Mutating a minibinder against a bacterial DUF1330 protein

The target is a DUF1330 domain-containing protein from bacteria.

Target sequence: MYLVQLLLPLYDNENRPFPGAHYRTLREELTARFGGLTAYSRAPALGLWQDEEQGQVVRDDVVVYEVMTGELDRDWWRDYRKTLKTRFRQDDLLMRAQQVEVL

Starting binder sequence: DLDELLKELLLDRVSREVKEVFEEILEELKEELKGEPVTEEVKNRYKRKMARFIWELFIYDDSDVDDEVQDFLYERFYDLIDEVFAERAKALQ

Co-folded model of the target and the binder:
Amino acid sequence: MYLVQLLLPLYDNENRPFPGAHYRTLREELTARFGGLTAYSRAPALGLWQDEEQGQVVRDDVVVYEVMTGELDRDWWRDYRKTLKTRFRQDDLLMRAQQVEVL
Amino acid sequence: DLDELLKELLLDRVSREVKEVFEEILEELKEELKGEPVTEEVKNRYKRKMARFIWELFIYDDSDVDDEVQDFLYERFYDLIDEVFAERAKALQ
Repeated sequence: MYLVQLLLPLYDNENRPFPGAHYRTLREELTARFGGLTAYSRAPALGLWQDEEQGQVVRDDVVVYEVMTGELDRDWWRDYRKTLKTRFRQDDLLMRAQQVEVL
Repeated sequence: DLDELLKELLLDRVSREVKEVFEEILEELKEELKGEPVTEEVKNRYKRKMARFIWELFIYDDSDVDDEVQDFLYERFYDLIDEVFAERAKALQ
């Protein structure tokens, strides 16, 4: 099993919120493909996958989306990451996958 | 004026909660301004607090509120924050 984490901003560089449709479309896309997702907001966002040695971080407020998948389609995720970078106007979008064991 | 804006734009079931939270944020801002200089950094901090609140209220909870209403609330509350700062800056002159 893989746990894929996506970190997305709540607001742009001018402190304006992104349209709510951006997050709803994301929810629909991931639910349709993976059957569901977990979402939560955090400031800072590094608490869930944070290495205790990393220290303080990037943005005050982000949202974290998590999906579980049995197989990691790396081509799909690379294309999806590009879509999200455009949607959220990010030069660098934090997305990581970890191999996990479901208990 | 905030009351009238909320009544015109929001569904009945969310308008009271939105009003209460926004009033709390505005009161917190007014109290903080008593002890801090009037700066863009402070203004931007409260704009970010407002953006986070609206995300939690409408987007995370899968609210039925129209995106157009959400966008209007963001813009109007940003305008309200700018108005508070402008009034504070005049009072300090």

All structures and binding effects described here are computed predictions rather than measurements.

Q: The starting binder, our first incumbent, has no reliable docked position, so its residues' contacts are unknown. What happens on mutating its tryptophan 55 to phenylalanine in helix 2, isoleucine 59 to glutamate in the following loop, and tyrosine 78 to glutamine in helix 3?

A: Predicted binding is about the same, and the incumbent stays. The mutant does have a defined pose: Phe55 rests against target Leu10, Tyr23, Ser41 and Val63, while Glu59 forms a salt bridge with target Arg27 and a hydrogen bond to Tyr65. Gln78 only grazes target Pro17. Gains and losses may be cancelling.

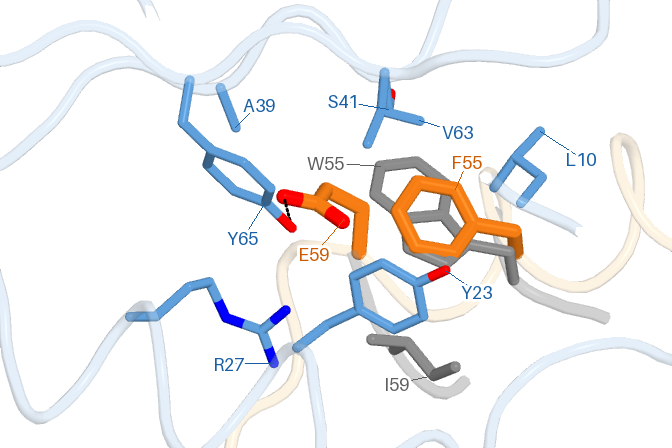
Tryptophan 55 to phenylalanine and isoleucine 59 to glutamate, with old side chains gray, new ones orange, and target residues, including Tyr23, Arg27 and Tyr65, blue. Only one of the repeated predictions is pictured each time, with dashes for its possible hydrogen bonds; the text goes by what most predictions agree on, which may be fewer bonds.

Q: What about tryptophan 55 to glutamine, with glutamine 70 to aspartate in helix 3?

A: This mutant is predicted to bind more weakly. It cannot be placed reliably, though losing the ring at 55 may remove useful packing surface.

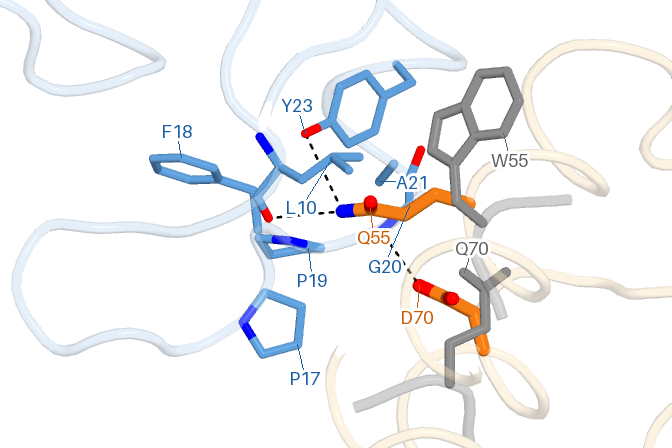
Tryptophan 55 to glutamine and glutamine 70 to aspartate, with target Leu10, Pro19 and Tyr23.

Q: How does the binder respond to arginine 48 to aspartate in helix 2 and aspartate 62 to threonine in the loop?

A: The pair is predicted to weaken binding. One mutation reverses a charge and the other removes one, but no dependable contacts show which matters.

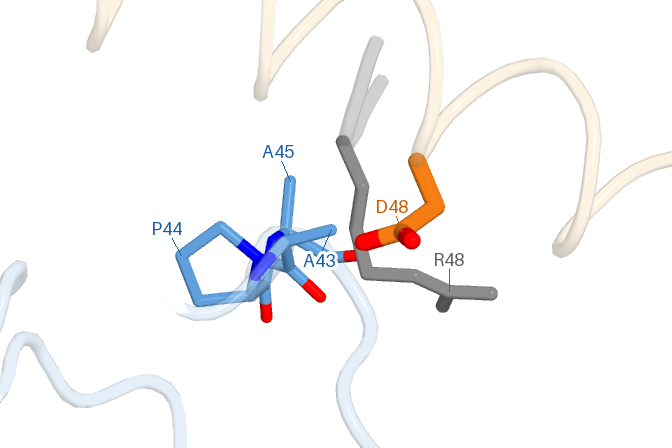
Arginine 48 to aspartate, with target Ala43, Pro44 and Ala45, and the old binder overlaid on the new pose.

Q: What comes of tryptophan 55 to histidine, with tyrosine 60 to lysine in the loop?

A: Binding is predicted to change little, so neither is kept. In a now defined pose, His55 lies against target Leu10, Tyr23 and Val63 and hydrogen bonds to Tyr65, while Lys60 just brushes target Arg27. Histidine and phenylalanine find the same patch, suggesting that it suits a single ring.

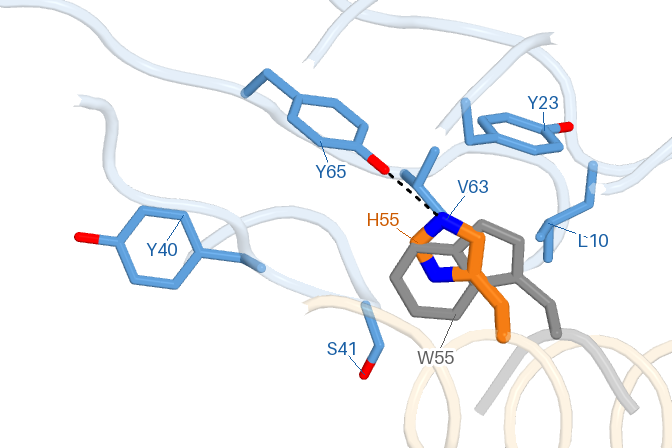
Tryptophan 55 to histidine, with target Leu10, Tyr23, Val63 and Tyr65.

Q: What if helix 2 takes arginine 52 to glutamate and glutamate 56 to proline?

A: Weaker binding is predicted, with no trustworthy pose. Proline cannot donate a backbone hydrogen bond and may disturb the helix, although the charge reversal could also contribute.

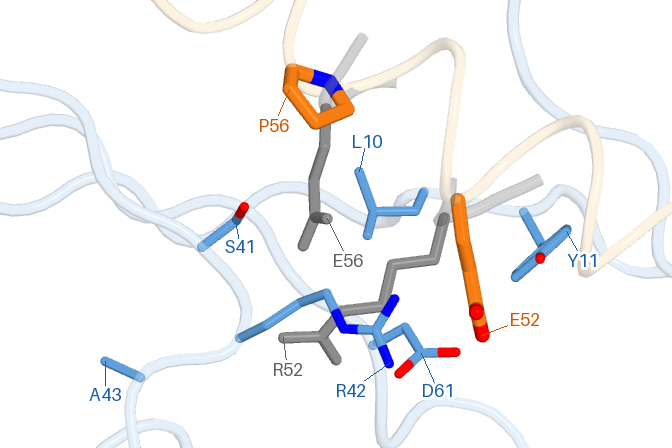
Arginine 52 to glutamate and glutamate 56 to proline, with target Ser41, Arg42 and Asp61.

Q: How do arginine 48 to methionine, arginine 52 to alanine and, in helix 3, tyrosine 74 to arginine fare?

A: Together they are predicted to weaken binding. Helix 2 loses two positive charges and helix 3 trades a ring for one, but without a settled pose the cause stays open.

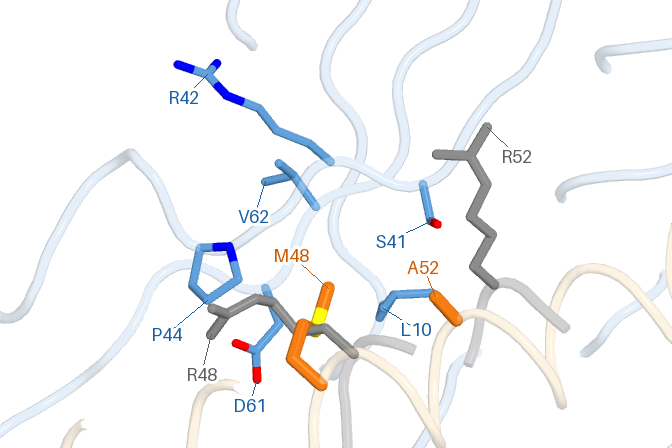
Arginine 48 to methionine and arginine 52 to alanine, with target Arg42 and Asp61, and the old binder overlaid on the new pose.

Q: What follows from alanine 51 to arginine and glutamate 56 to tyrosine in helix 2, plus tyrosine 60 to histidine?

A: The mutant is predicted to bind more weakly than the incumbent. The added bulk on helix 2 may be hard to accommodate, though no reliable contacts confirm this.

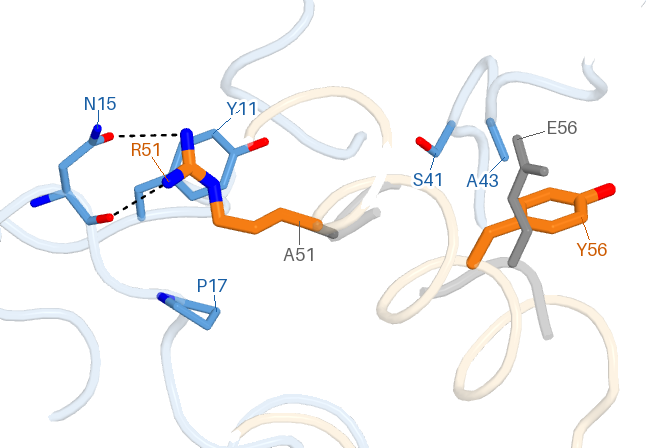
Alanine 51 to arginine and glutamate 56 to tyrosine, with target Tyr11 and Ser41, and the old binder overlaid on the new pose.

Q: Where helix 2 meets the loop, what do phenylalanine 58 to aspartate, isoleucine 59 to serine and tyrosine 60 to tryptophan do?

A: They are predicted to weaken binding. Docking remains uncertain, but making two hydrophobic residues polar could loosen the binder's own fold.

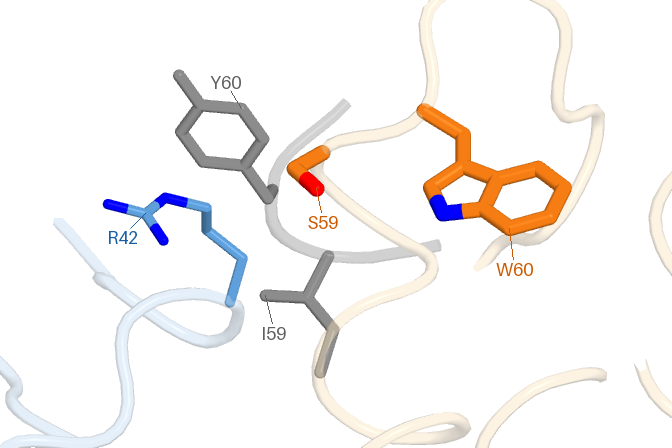
Isoleucine 59 to serine and tyrosine 60 to tryptophan, with target Arg42, and the old binder overlaid on the new pose.

Q: What about arginine 48 to tyrosine with tyrosine 74 to valine?

A: The prediction is weaker binding, with no clear pose. Valine is smaller than tyrosine and less suited to a helix, which could mask any benefit of a ring at 48.

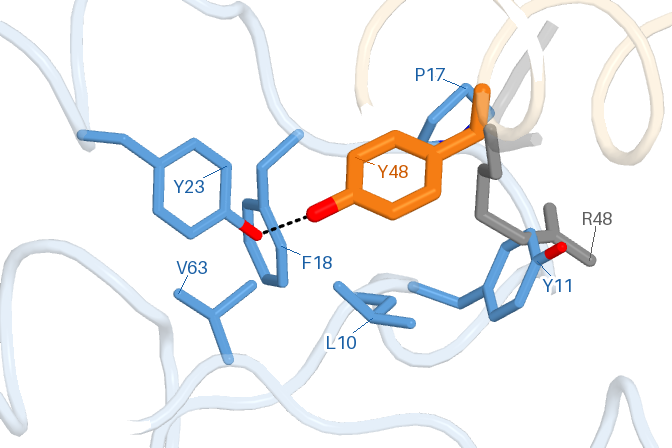
Arginine 48 to tyrosine, with target Leu10, Tyr11 and Pro17, and the old binder overlaid on the new pose.

Q: What is the effect of tyrosine 60 to methionine and tyrosine 78 to phenylalanine?

A: Predicted binding is essentially unchanged, and the incumbent stays. Position 78 keeps its ring, but with the pose unresolved this says little about the value of the hydroxyl.

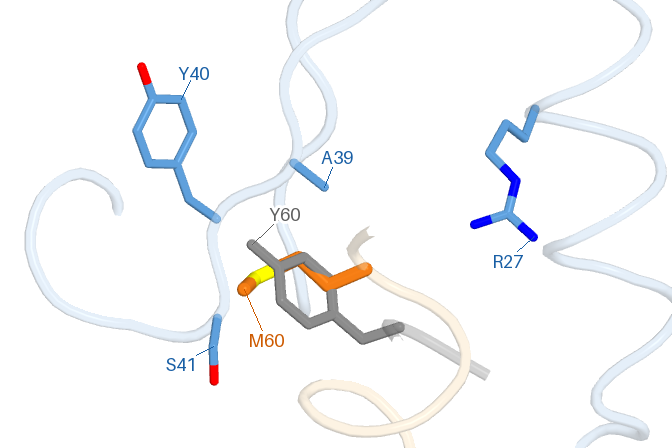
Tyrosine 60 to methionine, with target Arg27, Ala39, Tyr40 and Ser41.

Q: How do arginine 48 to asparagine and glutamine 70 to serine compare with the incumbent?

A: The mutant is predicted to bind more weakly. Both side chains become shorter while staying polar, and no firm contacts explain the loss.

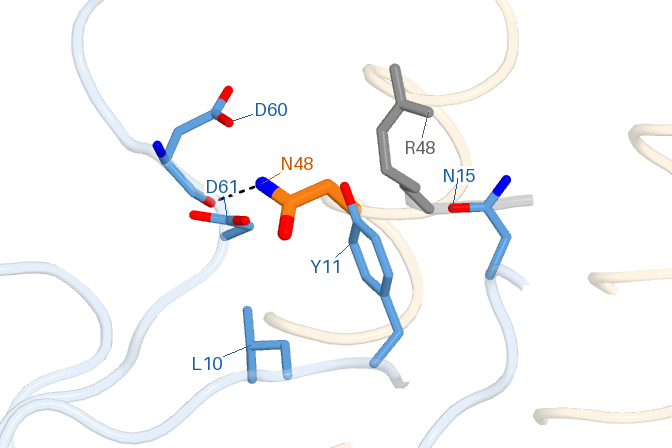
Arginine 48 to asparagine, with target Tyr11, Asn15 and Asp61.

Q: What happens with arginine 52 to glutamate, tyrosine 74 to lysine and tyrosine 78 to asparagine?

A: These mutations are predicted to weaken binding, and the binder remains unplaced. Stripping two rings from helix 3 may cost packing, and both mutants with Glu52 have now lost ground, but neither effect is isolated.

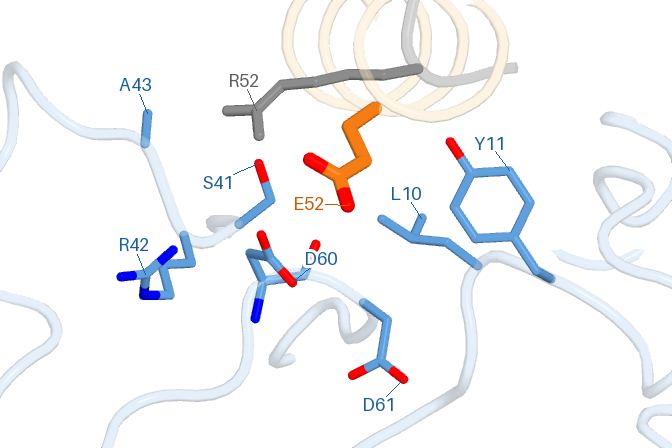
Arginine 52 to glutamate, with target Arg42, Asp60 and Asp61.

Q: What about glutamate 56 to tyrosine, with aspartate 67 to leucine in helix 3?

A: Binding is predicted to weaken. Removing two acids might forfeit attraction to the target's arginines, though there is no secure pose to check this against.

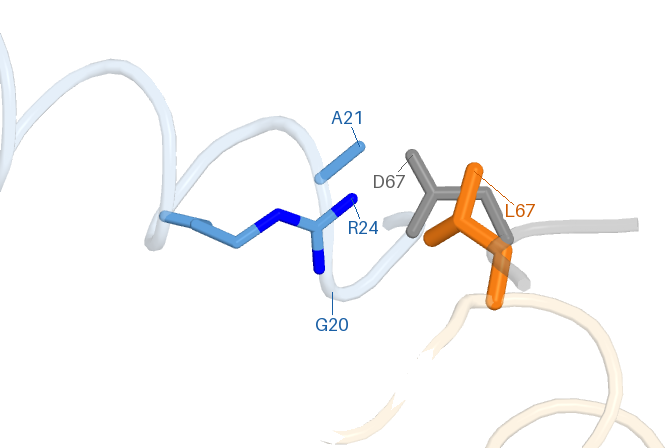
Aspartate 67 to leucine, with target Gly20, Ala21 and Arg24.

Q: What if tryptophan 55 to phenylalanine and isoleucine 59 to glutamate come with aspartate 64 to glutamate in helix 3?

A: This mutant is predicted to bind far more tightly and becomes the incumbent, carrying all three mutations forward. Phe55 nestles against target Leu10, Tyr23, Ser41 and Val63, a largely hydrophobic patch. Glu59 hydrogen bonds to the side chain and backbone of target Ser41, and through its own backbone to target Arg27. Glu64 scarcely reaches target Arg24.

The first mutant also had Phe55 and Glu59, so that pair does not guarantee a gain. The difference lies in keeping Tyr78, adding Glu64, or both, and the marginal contact of Glu64 makes Tyr78 the likelier explanation.

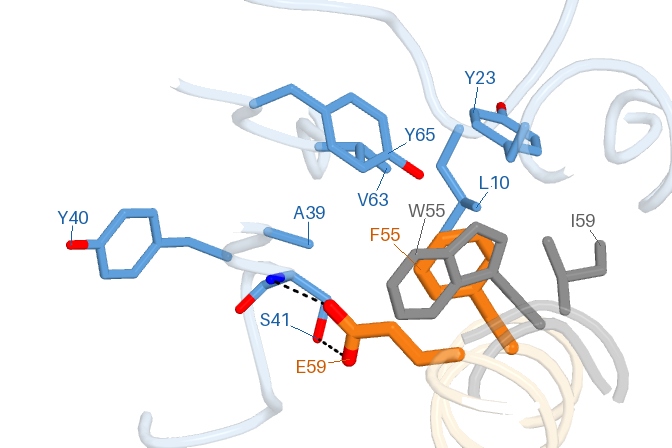
Tryptophan 55 to phenylalanine and isoleucine 59 to glutamate, with target Leu10, Tyr23, Ser41 and Val63.

Q: In this incumbent, Asp1 has no lasting target contact, while Arg48 lies against target Tyr11 and Asn15, hydrogen bonding to Asn15 and, through its own backbone, to Tyr11. What do aspartate 1 to serine and arginine 48 to phenylalanine do?

A: They are predicted to strengthen binding greatly, and this mutant becomes the incumbent. Phe48 keeps the backbone bond and both packing partners, and adds packing against target Arg59. The hydrogen bond to target Asn15 goes, as does the contact of binder Ala51 with target Pro17.

Ser1 still has no lasting contact, so Phe48 is the likelier cause, though it is not tested alone. A neutral ring may pack better here while avoiding repulsion from target Arg59. The similar Tyr48 appeared in a losing mutant, but on the starting binder and alongside Val74, so context probably matters.

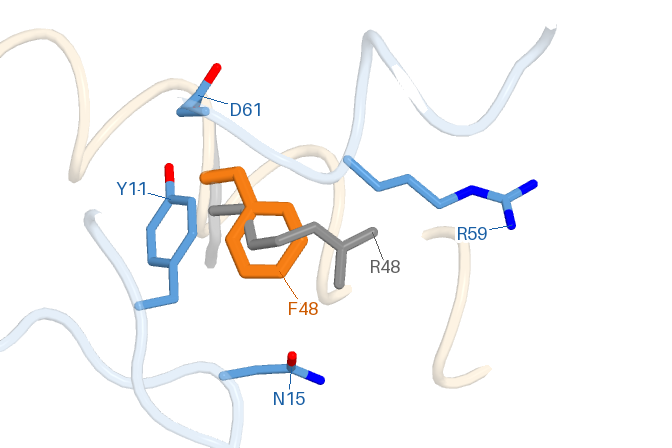
Arginine 48 to phenylalanine, with target Tyr11, Asn15, Arg59 and Asp61.

Q: Binder Lys30, in helix 1, makes no consistent target contact, while Tyr78 rests on target Arg16 and Pro17 and hydrogen bonds to the backbone of Asn15. What comes of lysine 30 to arginine and tyrosine 78 to glutamine?

A: The mutant is predicted to bind far more weakly, so the incumbent stays. The binder can no longer be placed reliably. Since the mutation at 30 is conservative, the probable cause is losing the tyrosine, whose flat ring glutamine cannot replace. Gln78 may likewise have offset the gains in the first mutant.

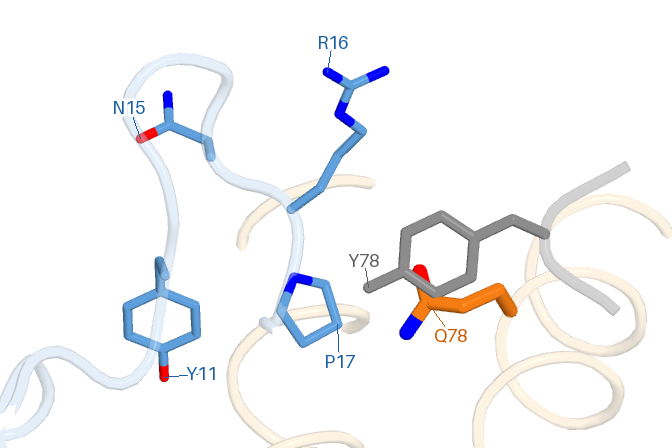
Tyrosine 78 to glutamine, with target Tyr11, Asn15, Arg16 and Pro17.

The best design overall carries Ser1, Phe48, Phe55, Glu59 and Glu64. It has a confidently modelled interface and is predicted to bind far more tightly than the starting binder.

Final binder sequence: SLDELLKELLLDRVSREVKEVFEEILEELKEELKGEPVTEEVKNRYKFKMARFIFELFEYDDSEVDDEVQDFLYERFYDLIDEVFAERAKALQ

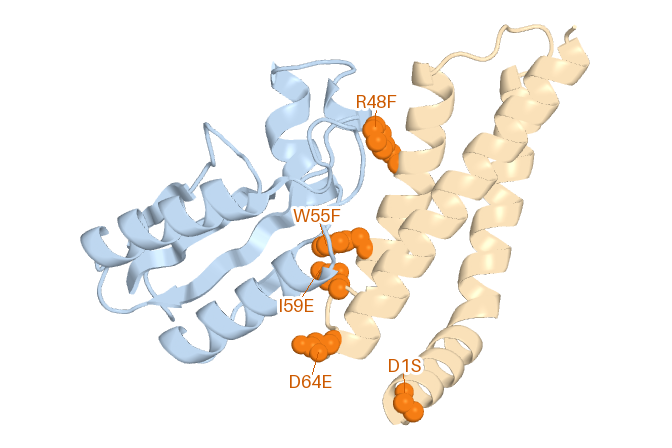
The whole final complex, with the target pale blue, the binder pale orange, and side chains that differ from the start as orange spheres.

Against this target, the predictions favor aromatic side chains along two binder helices. On helix 2, Phe48 meets target Tyr11, Asn15 and Arg59, and Phe55 covers target Leu10, Tyr23 and Val63, with the small Ala51 against target Tyr11. On helix 3, Tyr74 and Tyr78 share target Pro17, and Tyr78 also bonds to the target backbone.

Polar partners complete the modelled interface. Binder Glu59 hydrogen bonds to target Ser41, and binder Asp71 to the backbone of target Gly20. Salt bridges join binder Asp61 to target Arg27, binder Asp67 to target Arg24, and binder Arg52 to target Asp61.

The predictions argue most clearly against trading the ring at binder position 78 for a polar amide. More tentatively, they disfavor losing the rings at 55 and 74, removing the charges at 52 and 67, or putting proline in helix 2. Every mutant combines mutations, so each of these preferences remains an inference.